# Swapping side chains on a minibinder for BamE

The target is BamE, a subunit of the beta-barrel assembly machine, from Betaproteobacteria.

Target sequence: MKPLLLLTLAACLLSACDAQRADKLNEGVSTEADVRQQFGEPAQIIERADGSKLLAYPRQPEGSTNYEIIIGADGKLSSLRQLLAPHNFAKIQPGMTQAQVSEILGRHAKTHRYALKPDEEVWEWRYLDGQDRKIFSVMFDREHRVQSSASTDDPRTLYGG

Starting binder: SDDDDELVAAIIEAMYKPTKRKQRAARKKLKAAGASKEEILEALEAIRLTYLYGVLELHRLHQ

Predicted complex (target, then binder):
């Protein structure tokens, strides 16, 4: 069997892995150690006032998910959420701050600007709609408030990646 | 007006929306012209951004 075929199979398994990894975790039973074993080291840990911890797993810019995992004060998994989903995109409304958007969707993959309106930046998240790769975009006005949002197809779909 | 906005939206969708069919056709032409994978993705991204900013502006004006 050629090494390229083995590498391709491994890459496919890894690219599907976060949903399967989430399935191995049980709310109220799994510990932070179990979460770290499945998802790896979090990119950010936030200690919360109620004694819980937020573990952030942004797979941006290379991936298509943003996982947020809450470990309760008792050391047990209390919440596991994939943030890049239609019900969260629907929450993004004109007038929201950048902090409010980040709390809903997590770390964005890319910032860019429209040349004709350089004070108005656009944040982008890469996500999956079924098997289709898409990009959710939020444009902010010069006051850093949500102006509008939209989804587009991701050209990387043509190359499988 | 709402009627004018619907017409502009239909024009943007008809002319600029980067469907998979249009993206494959553009890739074929660019590949024949000697473009690398990176150059093709950059060109498709430029088309996507052109469409995106049109849609973002229409959504802003409808609010």
């Amino acid at each position: 069997m050629k090494p390229l075929l083995l590498l391709t199979l491994a890459a496919c398994l890894l690219s599907a892995c976060d949903a399967q990894r989430a399935d191995k975790l049980n709310e109220g039973v799994s510990t932070e150690a179990d979460v770290r074993q499945q998802f790896g080291e979090p990119a950010q840990i936030i200690e919360r006032a109620d004694g819980s911890k937020l573990l952030a797993y942004p797979r941006q810019p290379e991936g298509s998910t943003n996982y947020e995992i809450i470990i309760g004060a008792d050391g047990k998994l209390s919440s596991l959420r994939q943030l890049l989903a239609p019900h969260n995109f629907a929450k993004i409304q004109p007038g929201m701050t950048q902090a409010q958007v980040s709390e809903i969707l997590g770390r964005h993959a890319k910032t860019h600007r429209y040349a004709l309106k350089p004070d108005e930046e656009v944040w982008e998240w890469r996500y999956l709609d079924g098997q289709d790769r898409k990009i959710f975009s939020v444009m902010f006005d010069r006051e850093h408030r949500v102006q509008s949002s939209a989804s587009t197809d991701d050209p990387r779909t043509l190359y499988g990646g | 007006s709402d009627d004018d906005d619907e017409l502009v939206a239909a024009i943007i969708e008809a002319m600029y929306k980067p469907t998979k069919r249009k993206q494959r056709a553009a890739r074929k032409k660019l590949k024949a012209a000697g473009a690398s994978k990176e150059e093709i993705l950059e060109a498709l991204e430029a088309i996507r951004l052109t469409y995106l900013y049109g849609v973002l502006e229409l959504h802003r004006l409808h609010q």

Every structure and binding effect described here is a computer prediction, not a measurement.

## Helix 2 and the target's strands

Trial 1. What is the impact of P18G + Y53F + E57L on binding strength? The binder's Pro18 grazes the target's Asp153, and its Glu57 forms a salt bridge with Lys117. Its Tyr53 hydrogen-bonds to the target's His112 and Tyr114 backbone, and lies against both residues, Val122 and Met139.

Result: Predicted binding strength falls sharply, and no reliable complex emerges. Phenylalanine lacks tyrosine's hydroxyl and leucine cannot form a salt bridge, so lost polar contacts may be responsible. The starting binder remains the best design so far, and stays the parent until a trial beats it.

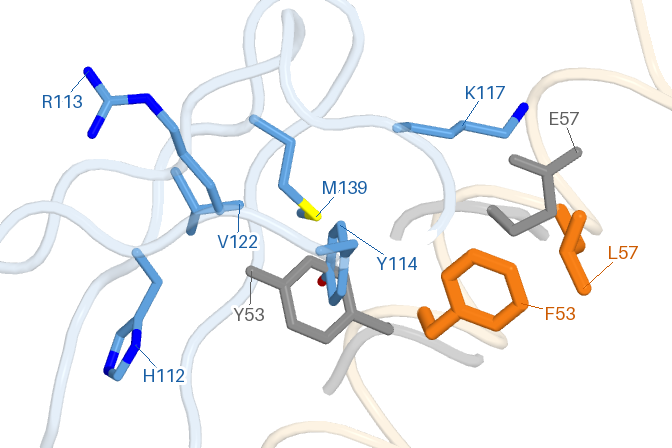
Y53F and E57L near the target's His112, Tyr114 and Lys117, with old side chains in gray, new ones in orange and target residues in blue. Dashes in these pictures mark polar contacts in a single prediction; only those that persist from model to model count as bonds in the text.

Trial 2. Does A9D + T50P + H59K leave binding intact? The binder's Ala9 and Thr50 make no lasting contact, while His59 hydrogen-bonds to the backbone of the target's Ser149.

Result: Yes, predicted binding is essentially untouched. Lys59 keeps the hydrogen bond, and the other two positions stay clear of the target. Proline usually strains a helix, but no net cost shows here.

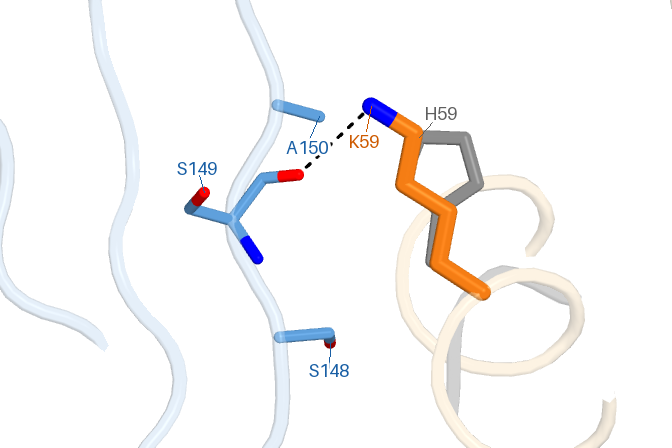
H59K beside the target's Ser148, Ser149 and Ala150.

Trial 3. Is L41V + L52Y + Y53F a gain, a loss or neutral for binding? The binder's Leu41 rests on the target's Pro155 and Tyr159, Leu52 on Ser137 and Thr152, and Tyr53 bonds to His112 and Tyr114.

Result: A large predicted loss, with no dependable binding pose. Y53F recurs from trial 1, which casts suspicion on the missing hydroxyl, though a bulky Tyr52 could also crowd the target's strands.

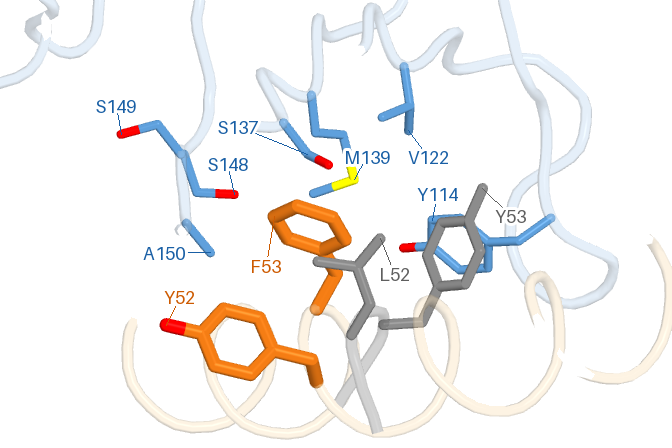
Y53F and L52Y with the target's Tyr114, Val122, Ser137 and Met139.

Trial 4. Is E45Y + L56Y expected to enhance or reduce affinity? The binder's Glu45 sits near a like charge, the target's Glu124. Leu56 nestles against the target's Met139, Ser148 and Ser149, with a backbone hydrogen bond to Ser148.

Result: It is expected to reduce affinity greatly. Tyr45 reaches the target's Ile135, Pro155 and Asp154, while Tyr56 trades both serines for Glu120 and Gln147. The binder's Arg48 loses a hydrogen bond to Thr152, and Tyr53 one to Tyr114. The larger rings may gain their contacts by unseating the helix.

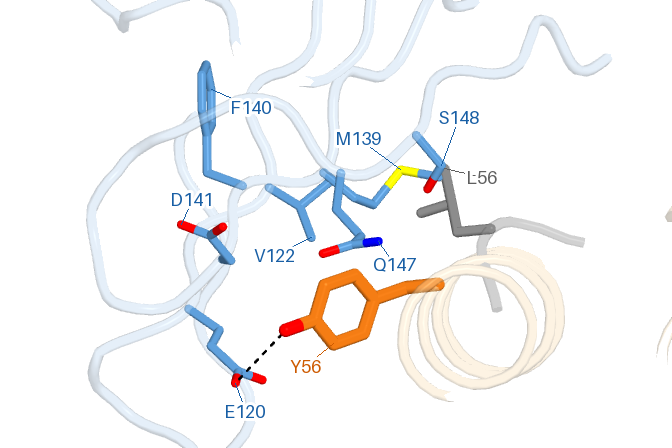
L56Y among the target's Glu120, Met139, Gln147 and Ser148.

Trial 5. How does P18G + R48K + L52I affect affinity? The binder's Arg48 forms a salt bridge with the target's Glu124, lies against Ile135 and Thr152, and hydrogen-bonds to Thr152. Leu52 also touches that threonine and Ser137, while Pro18 brushes Asp153.

Result: Predicted affinity decreases steeply. Lys48 keeps the salt bridge, but both it and Ile52 leave the target's Thr152, and Gly18 touches nothing. Charge alone may be insufficient at 48, where arginine offers more reach and more hydrogen-bond donors.

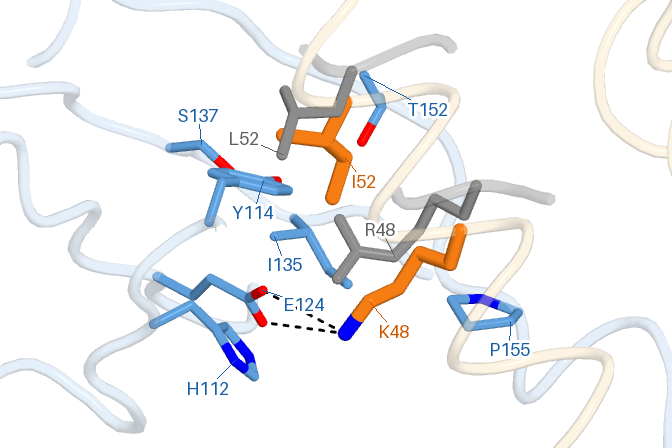
R48K and L52I near the target's Glu124, Ile135, Ser137 and Thr152.

## The target's Pro155–Tyr159 helix and the strands nearby

Trial 6. What does L41K + H59R do to binding strength? The binder's Leu41 covers the target's Pro155 and Tyr159, and His59 bonds to the Ser149 backbone.

Result: Computed binding strength decreases. Lys41 makes no stable contact, Arg59 only skims the target's Ser148 to Ala150, and the binder's Lys37 slips off Tyr159. A charged side chain probably suits the Pro155 and Tyr159 rings poorly, but the lost hydrogen bond may matter too.

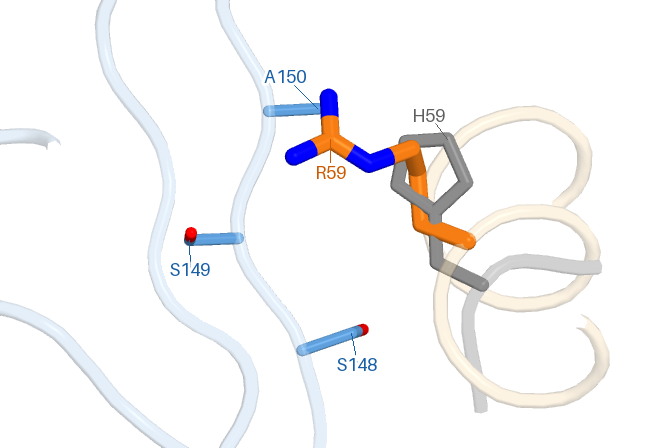
H59R beside the target's Ser148, Ser149 and Ala150.

Trial 7. Does binding survive R27F + V55W? The binder's Arg27, on helix 1, lies against the target's Leu158 and Tyr159 and hydrogen-bonds to the Leu158 backbone. Val55 just reaches the target's Ala150.

Result: Predicted binding is badly impaired. Phe27 keeps the packing without the hydrogen bond, and Trp55 finds no lasting partner. The binder's Arg48 loses its bond to Thr152 and Leu52 leaves Ser137, suggesting that the added bulk shifts helix 2.

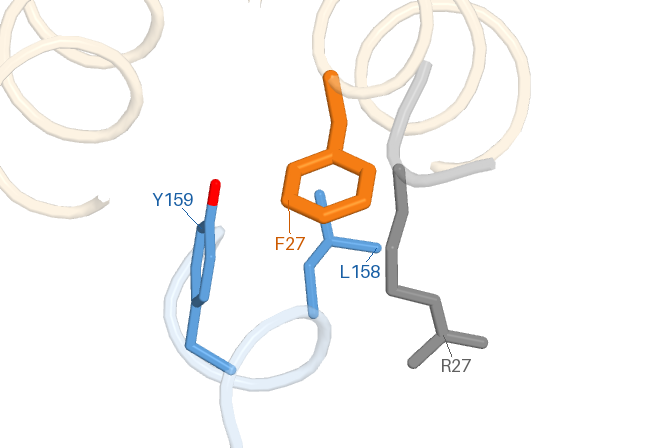
R27F against the target's Leu158 and Tyr159.

Trial 8. Should R24N + L52V + V55L be labelled gain, loss or neutral? The binder's Arg24 and Val55 lightly touch the target's Leu158 and Ala150, respectively, and Leu52 sits on Ser137 and Thr152.

Result: Neutral, by prediction. Asn24 makes no contact, Val52 retains the target's Thr152, and Leu55 settles onto Ala150, perhaps offsetting the smaller side chain at 52. The binder's Arg27 loses its hydrogen bond here too, so that loss alone is unlikely to explain trial 7.

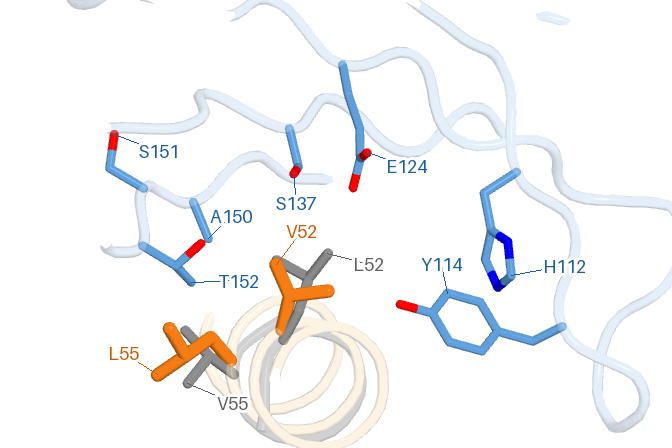
L52V and V55L with the target's Ser137, Ala150 and Thr152.

Trial 9. Would Y51R + Y53S + E57S be expected to raise or lower affinity? The binder's Tyr51 leans on the target's Thr152, Tyr53 fills the site around His112 and Tyr114, and Glu57 pairs with Lys117.

Result: Affinity is expected to be far lower, and no credible pose is found. Serine offers a hydroxyl without the ring that positions it. Tyr53 may need both, although the other two swaps cloud that inference.

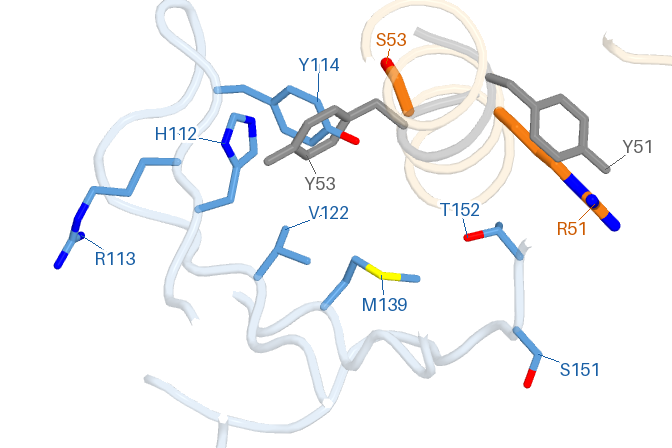
Y53S and Y51R with the target's His112, Tyr114, Met139 and Thr152.

## Helix 1 and the length of helix 2

Trial 10. What effect does Y16H + H59K have on affinity? The binder's Tyr16 has no regular partner, and His59 bonds to the target's Ser149 backbone.

Result: Predicted affinity increases, and this becomes the best design so far. Lys59 preserves the bond, and His16 makes no steady contact. The binder's Lys20 and Gln23 gain backbone-mediated hydrogen bonds with the target's Asp153, while Tyr53 sheds some contacts but still bonds to His112. Trial 2 included H59K without benefit, so Y16H may act indirectly, but neither swap is tested alone.

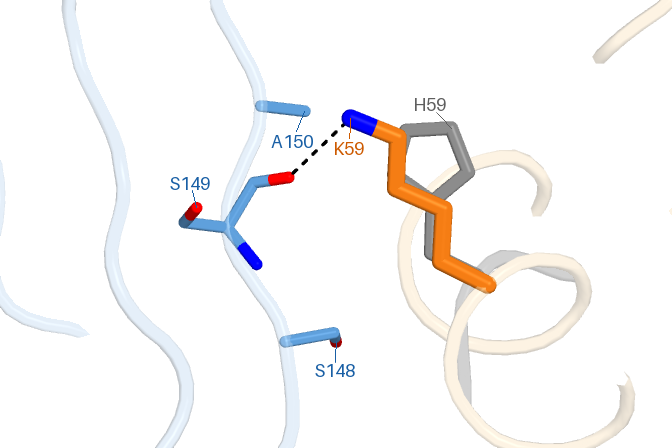
H59K next to the target's Ser148, Ser149 and Ala150.

Trial 11. How does L52A + R60P change binding strength? The binder's Leu52 sits on the target's Ser137 and Thr152. Arg60 touches and hydrogen-bonds to the target's Gln147, close to the like-charged Lys117.

Result: Modelled binding strength drops greatly. Ala52 scarcely reaches the target's Tyr114 and Thr152, Pro60 touches Gln147 and Ser148, and the recent bonds to Asp153 disappear. Alanine probably leaves a gap, and proline may distort the end of helix 2.

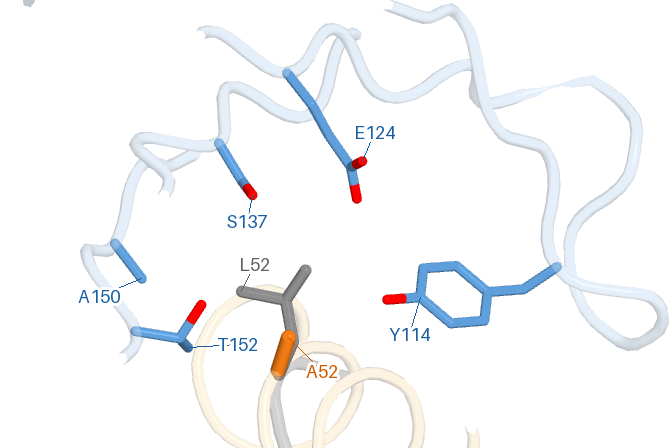
L52A near the target's Tyr114, Ser137 and Thr152.

Trial 12. Is binding preserved with K37S + L52E + R60M? The binder's Lys37 lies along the target's Tyr159, Leu52 on Ser137 and Thr152, and Arg60 on Gln147.

Result: No, predicted binding is weaker. Ser37 loses the target's Tyr159, while Met60 still touches Gln147. Glu52 hydrogen-bonds to the target's His112, Tyr114 and Ser137, but sits near Glu124. Repulsion and the cost of burying a charge may outweigh those new bonds.

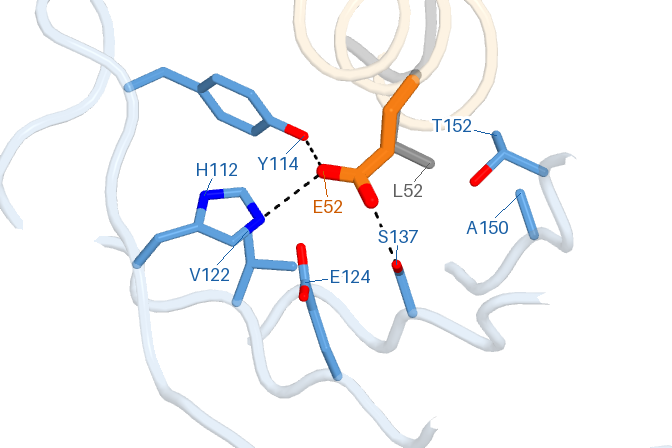
L52E among the target's His112, Tyr114, Glu124 and Ser137.

Trial 13. Gain, loss or neutral: which describes L44W + R48S? The binder's Leu44 rests on the target's Pro155, and Arg48 engages Glu124, Ile135 and Thr152.

Result: A heavy predicted loss, with no trustworthy pose. Serine has neither arginine's charge nor its length, and tryptophan may be too large for the space beside the target's Pro155.

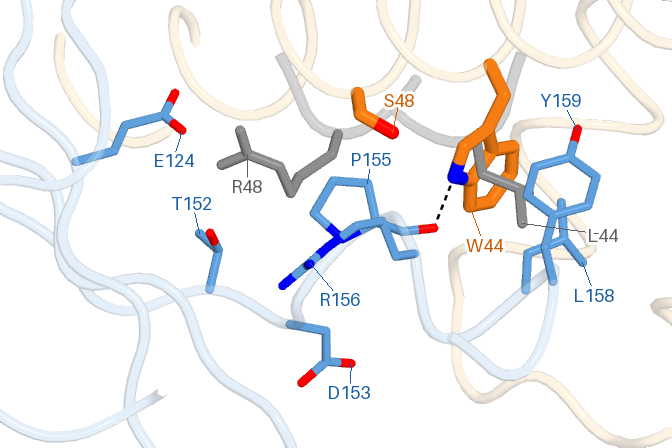
R48S and L44W near the target's Glu124, Thr152 and Pro155.

Trial 14. Is P18I + R21A + G54A expected to strengthen or weaken binding? The binder's Pro18 grazes the target's Asp153, while Arg21 and Gly54 have no consistent contacts.

Result: It is expected to strengthen binding, and becomes the best design so far, retaining Y16H + H59K. None of the new side chains holds the target. The binder's His16 now hydrogen-bonds to Asp153 in place of Lys20 and Gln23, Lys20 loses its salt bridge with Asp132, and Tyr53 regains Val122. These exchanges do not clearly explain the gain. Replacing proline and glycine may steady the helices.

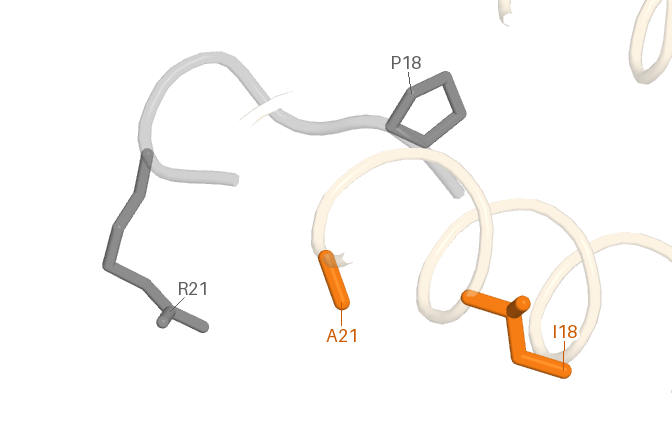
P18I and R21A, with the old binder laid onto the new pose and no target residue close enough to draw.

## The periphery and the contacts around Pro155

Trial 15. Does T50I + L61M alter affinity? Thr50 and Leu61, both on the binder's helix 2, lack steady contact with the target.

Result: There is no discernible effect on predicted affinity. Both replacements also stay off the target, which probably explains the tolerance.

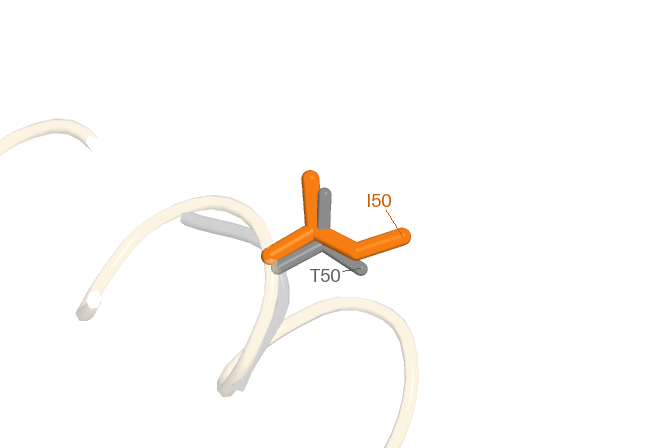
T50I, with no target residue near enough to be shown.

Trial 16. What impact does A9D + I40V have on binding strength? The binder's Ala9 is off the interface, and Ile40 touches the target's Tyr159.

Result: Computed binding strength is about the same. Asp9 remains uninvolved, and Val40, one carbon smaller than isoleucine, still reaches the target's ring.

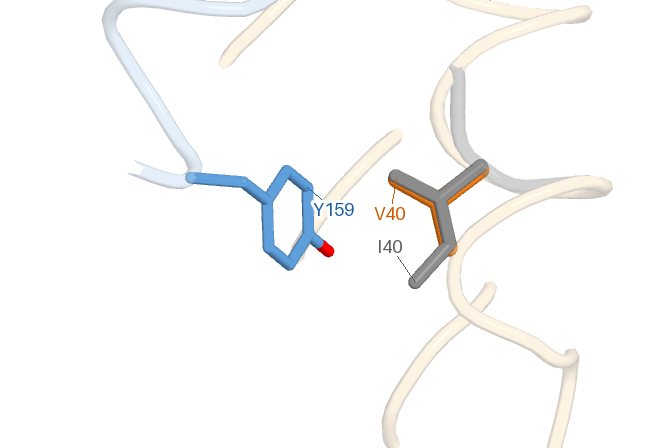
I40V against the target's Tyr159.

Trial 17. Does K17R + I40V + L61M leave binding intact? Of these binder residues, only Ile40 has a steady partner, the target's Tyr159.

Result: Yes, the prediction hardly moves. Val40 again holds that contact and the binder's Lys31 joins it, while Arg17 and Met61 stay clear. These conservative swaps seem to disturb little.

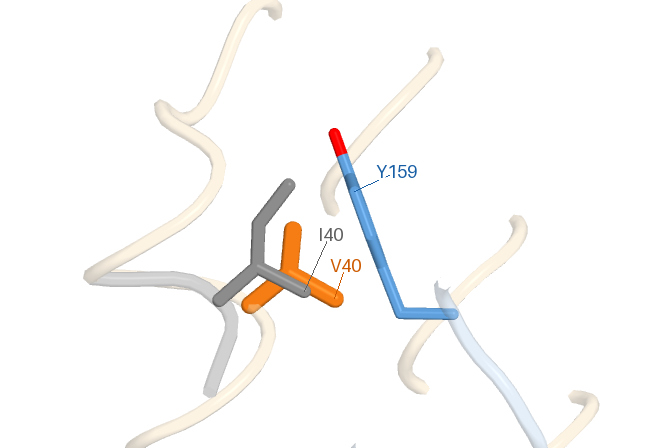
I40V beside the target's Tyr159.

Trial 18. Does L41H + Y51L + R60N count as gain, loss or neutral? The binder's Leu41 touches the target's Pro155, Arg156 and Tyr159, Tyr51 touches Thr152, and Arg60 touches Gln147.

Result: Neutral in the prediction. His41 keeps only the target's Tyr159, Leu51 still covers Thr152, and Asn60 hydrogen-bonds to Gln147 without repelling Lys117. The binder's Lys20 pairs with Asp153 as His16 shifts to the Ser151 backbone. Small gains and losses may cancel.

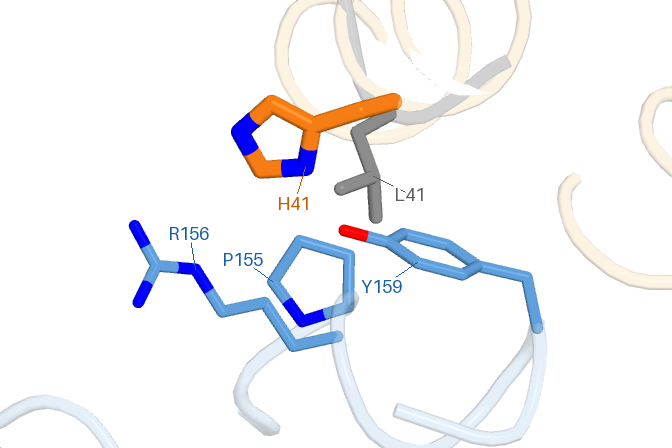
L41H near the target's Pro155, Arg156 and Tyr159.

Trial 19. Is Q23N + R48G + R60S expected to enhance or reduce affinity? The binder's Gln23 rests on the target's Leu158 and Arg60 on Gln147, while Arg48 spans Glu124, Ile135, Thr152 and Pro155.

Result: It is expected to reduce affinity severely. Asn23 barely reaches the target's Leu158, and Ser60 bonds to Gln147 much as the tolerated Asn60 does. Gly48 loses every contact and favors helices poorly, making it the likeliest cause.

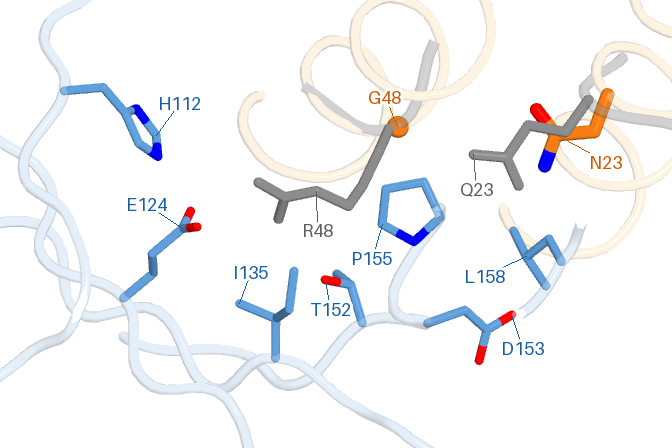
R48G and Q23N near the target's Glu124, Ile135, Thr152 and Leu158.

## What BamE wants from a binder

The best design overall comes from trial 14 and carries Y16H + P18I + R21A + G54A + H59K. Its interface is confidently modelled, and its predicted binding is far better than that of the starting binder.

Final binder: SDDDDELVAAIIEAMHKITKAKQRAARKKLKAAGASKEEILEALEAIRLTYLYAVLELKRLHQ

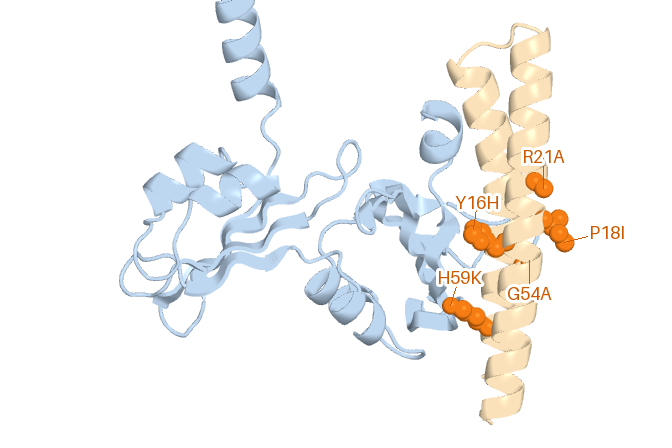
The whole final complex, with the target in pale blue, the binder in pale orange and side chains that differ from the start as orange spheres.

The predictions favor a binder whose helix 2 keeps Arg48, bridging the target's Glu124 and Thr152, and Tyr53, bonding to His112 beside Tyr114, Val122 and Met139. Every variant replacing either fares far worse, though always with other swaps present. Binder positions 52 and 56 appear to suit medium-sized nonpolar side chains against the target's strands. Leucine serves at both, and Val52 is tolerated alongside Leu55.

Around the target's Pro155, Leu158 and Tyr159, the predictions favor the packing supplied by the binder's Arg27, Lys37, Ile40, Leu41 and Leu44, with room for Val40 or His41. Polar contacts complete the interface, joining the binder's His16 to Asp153, Glu57 to Lys117 and Lys59 to the Ser149 backbone. Binder positions 9, 17, 50 and 61 look permissive, and 51 and 60 accept leucine and asparagine, respectively.

The predictions argue against larger aromatic rings at binder positions 44, 52, 55 and 56, alanine or a negative charge at 52, and lysine at 41, with the caution that each appears only in combination. They favor keeping the central contacts and refining the binder around them.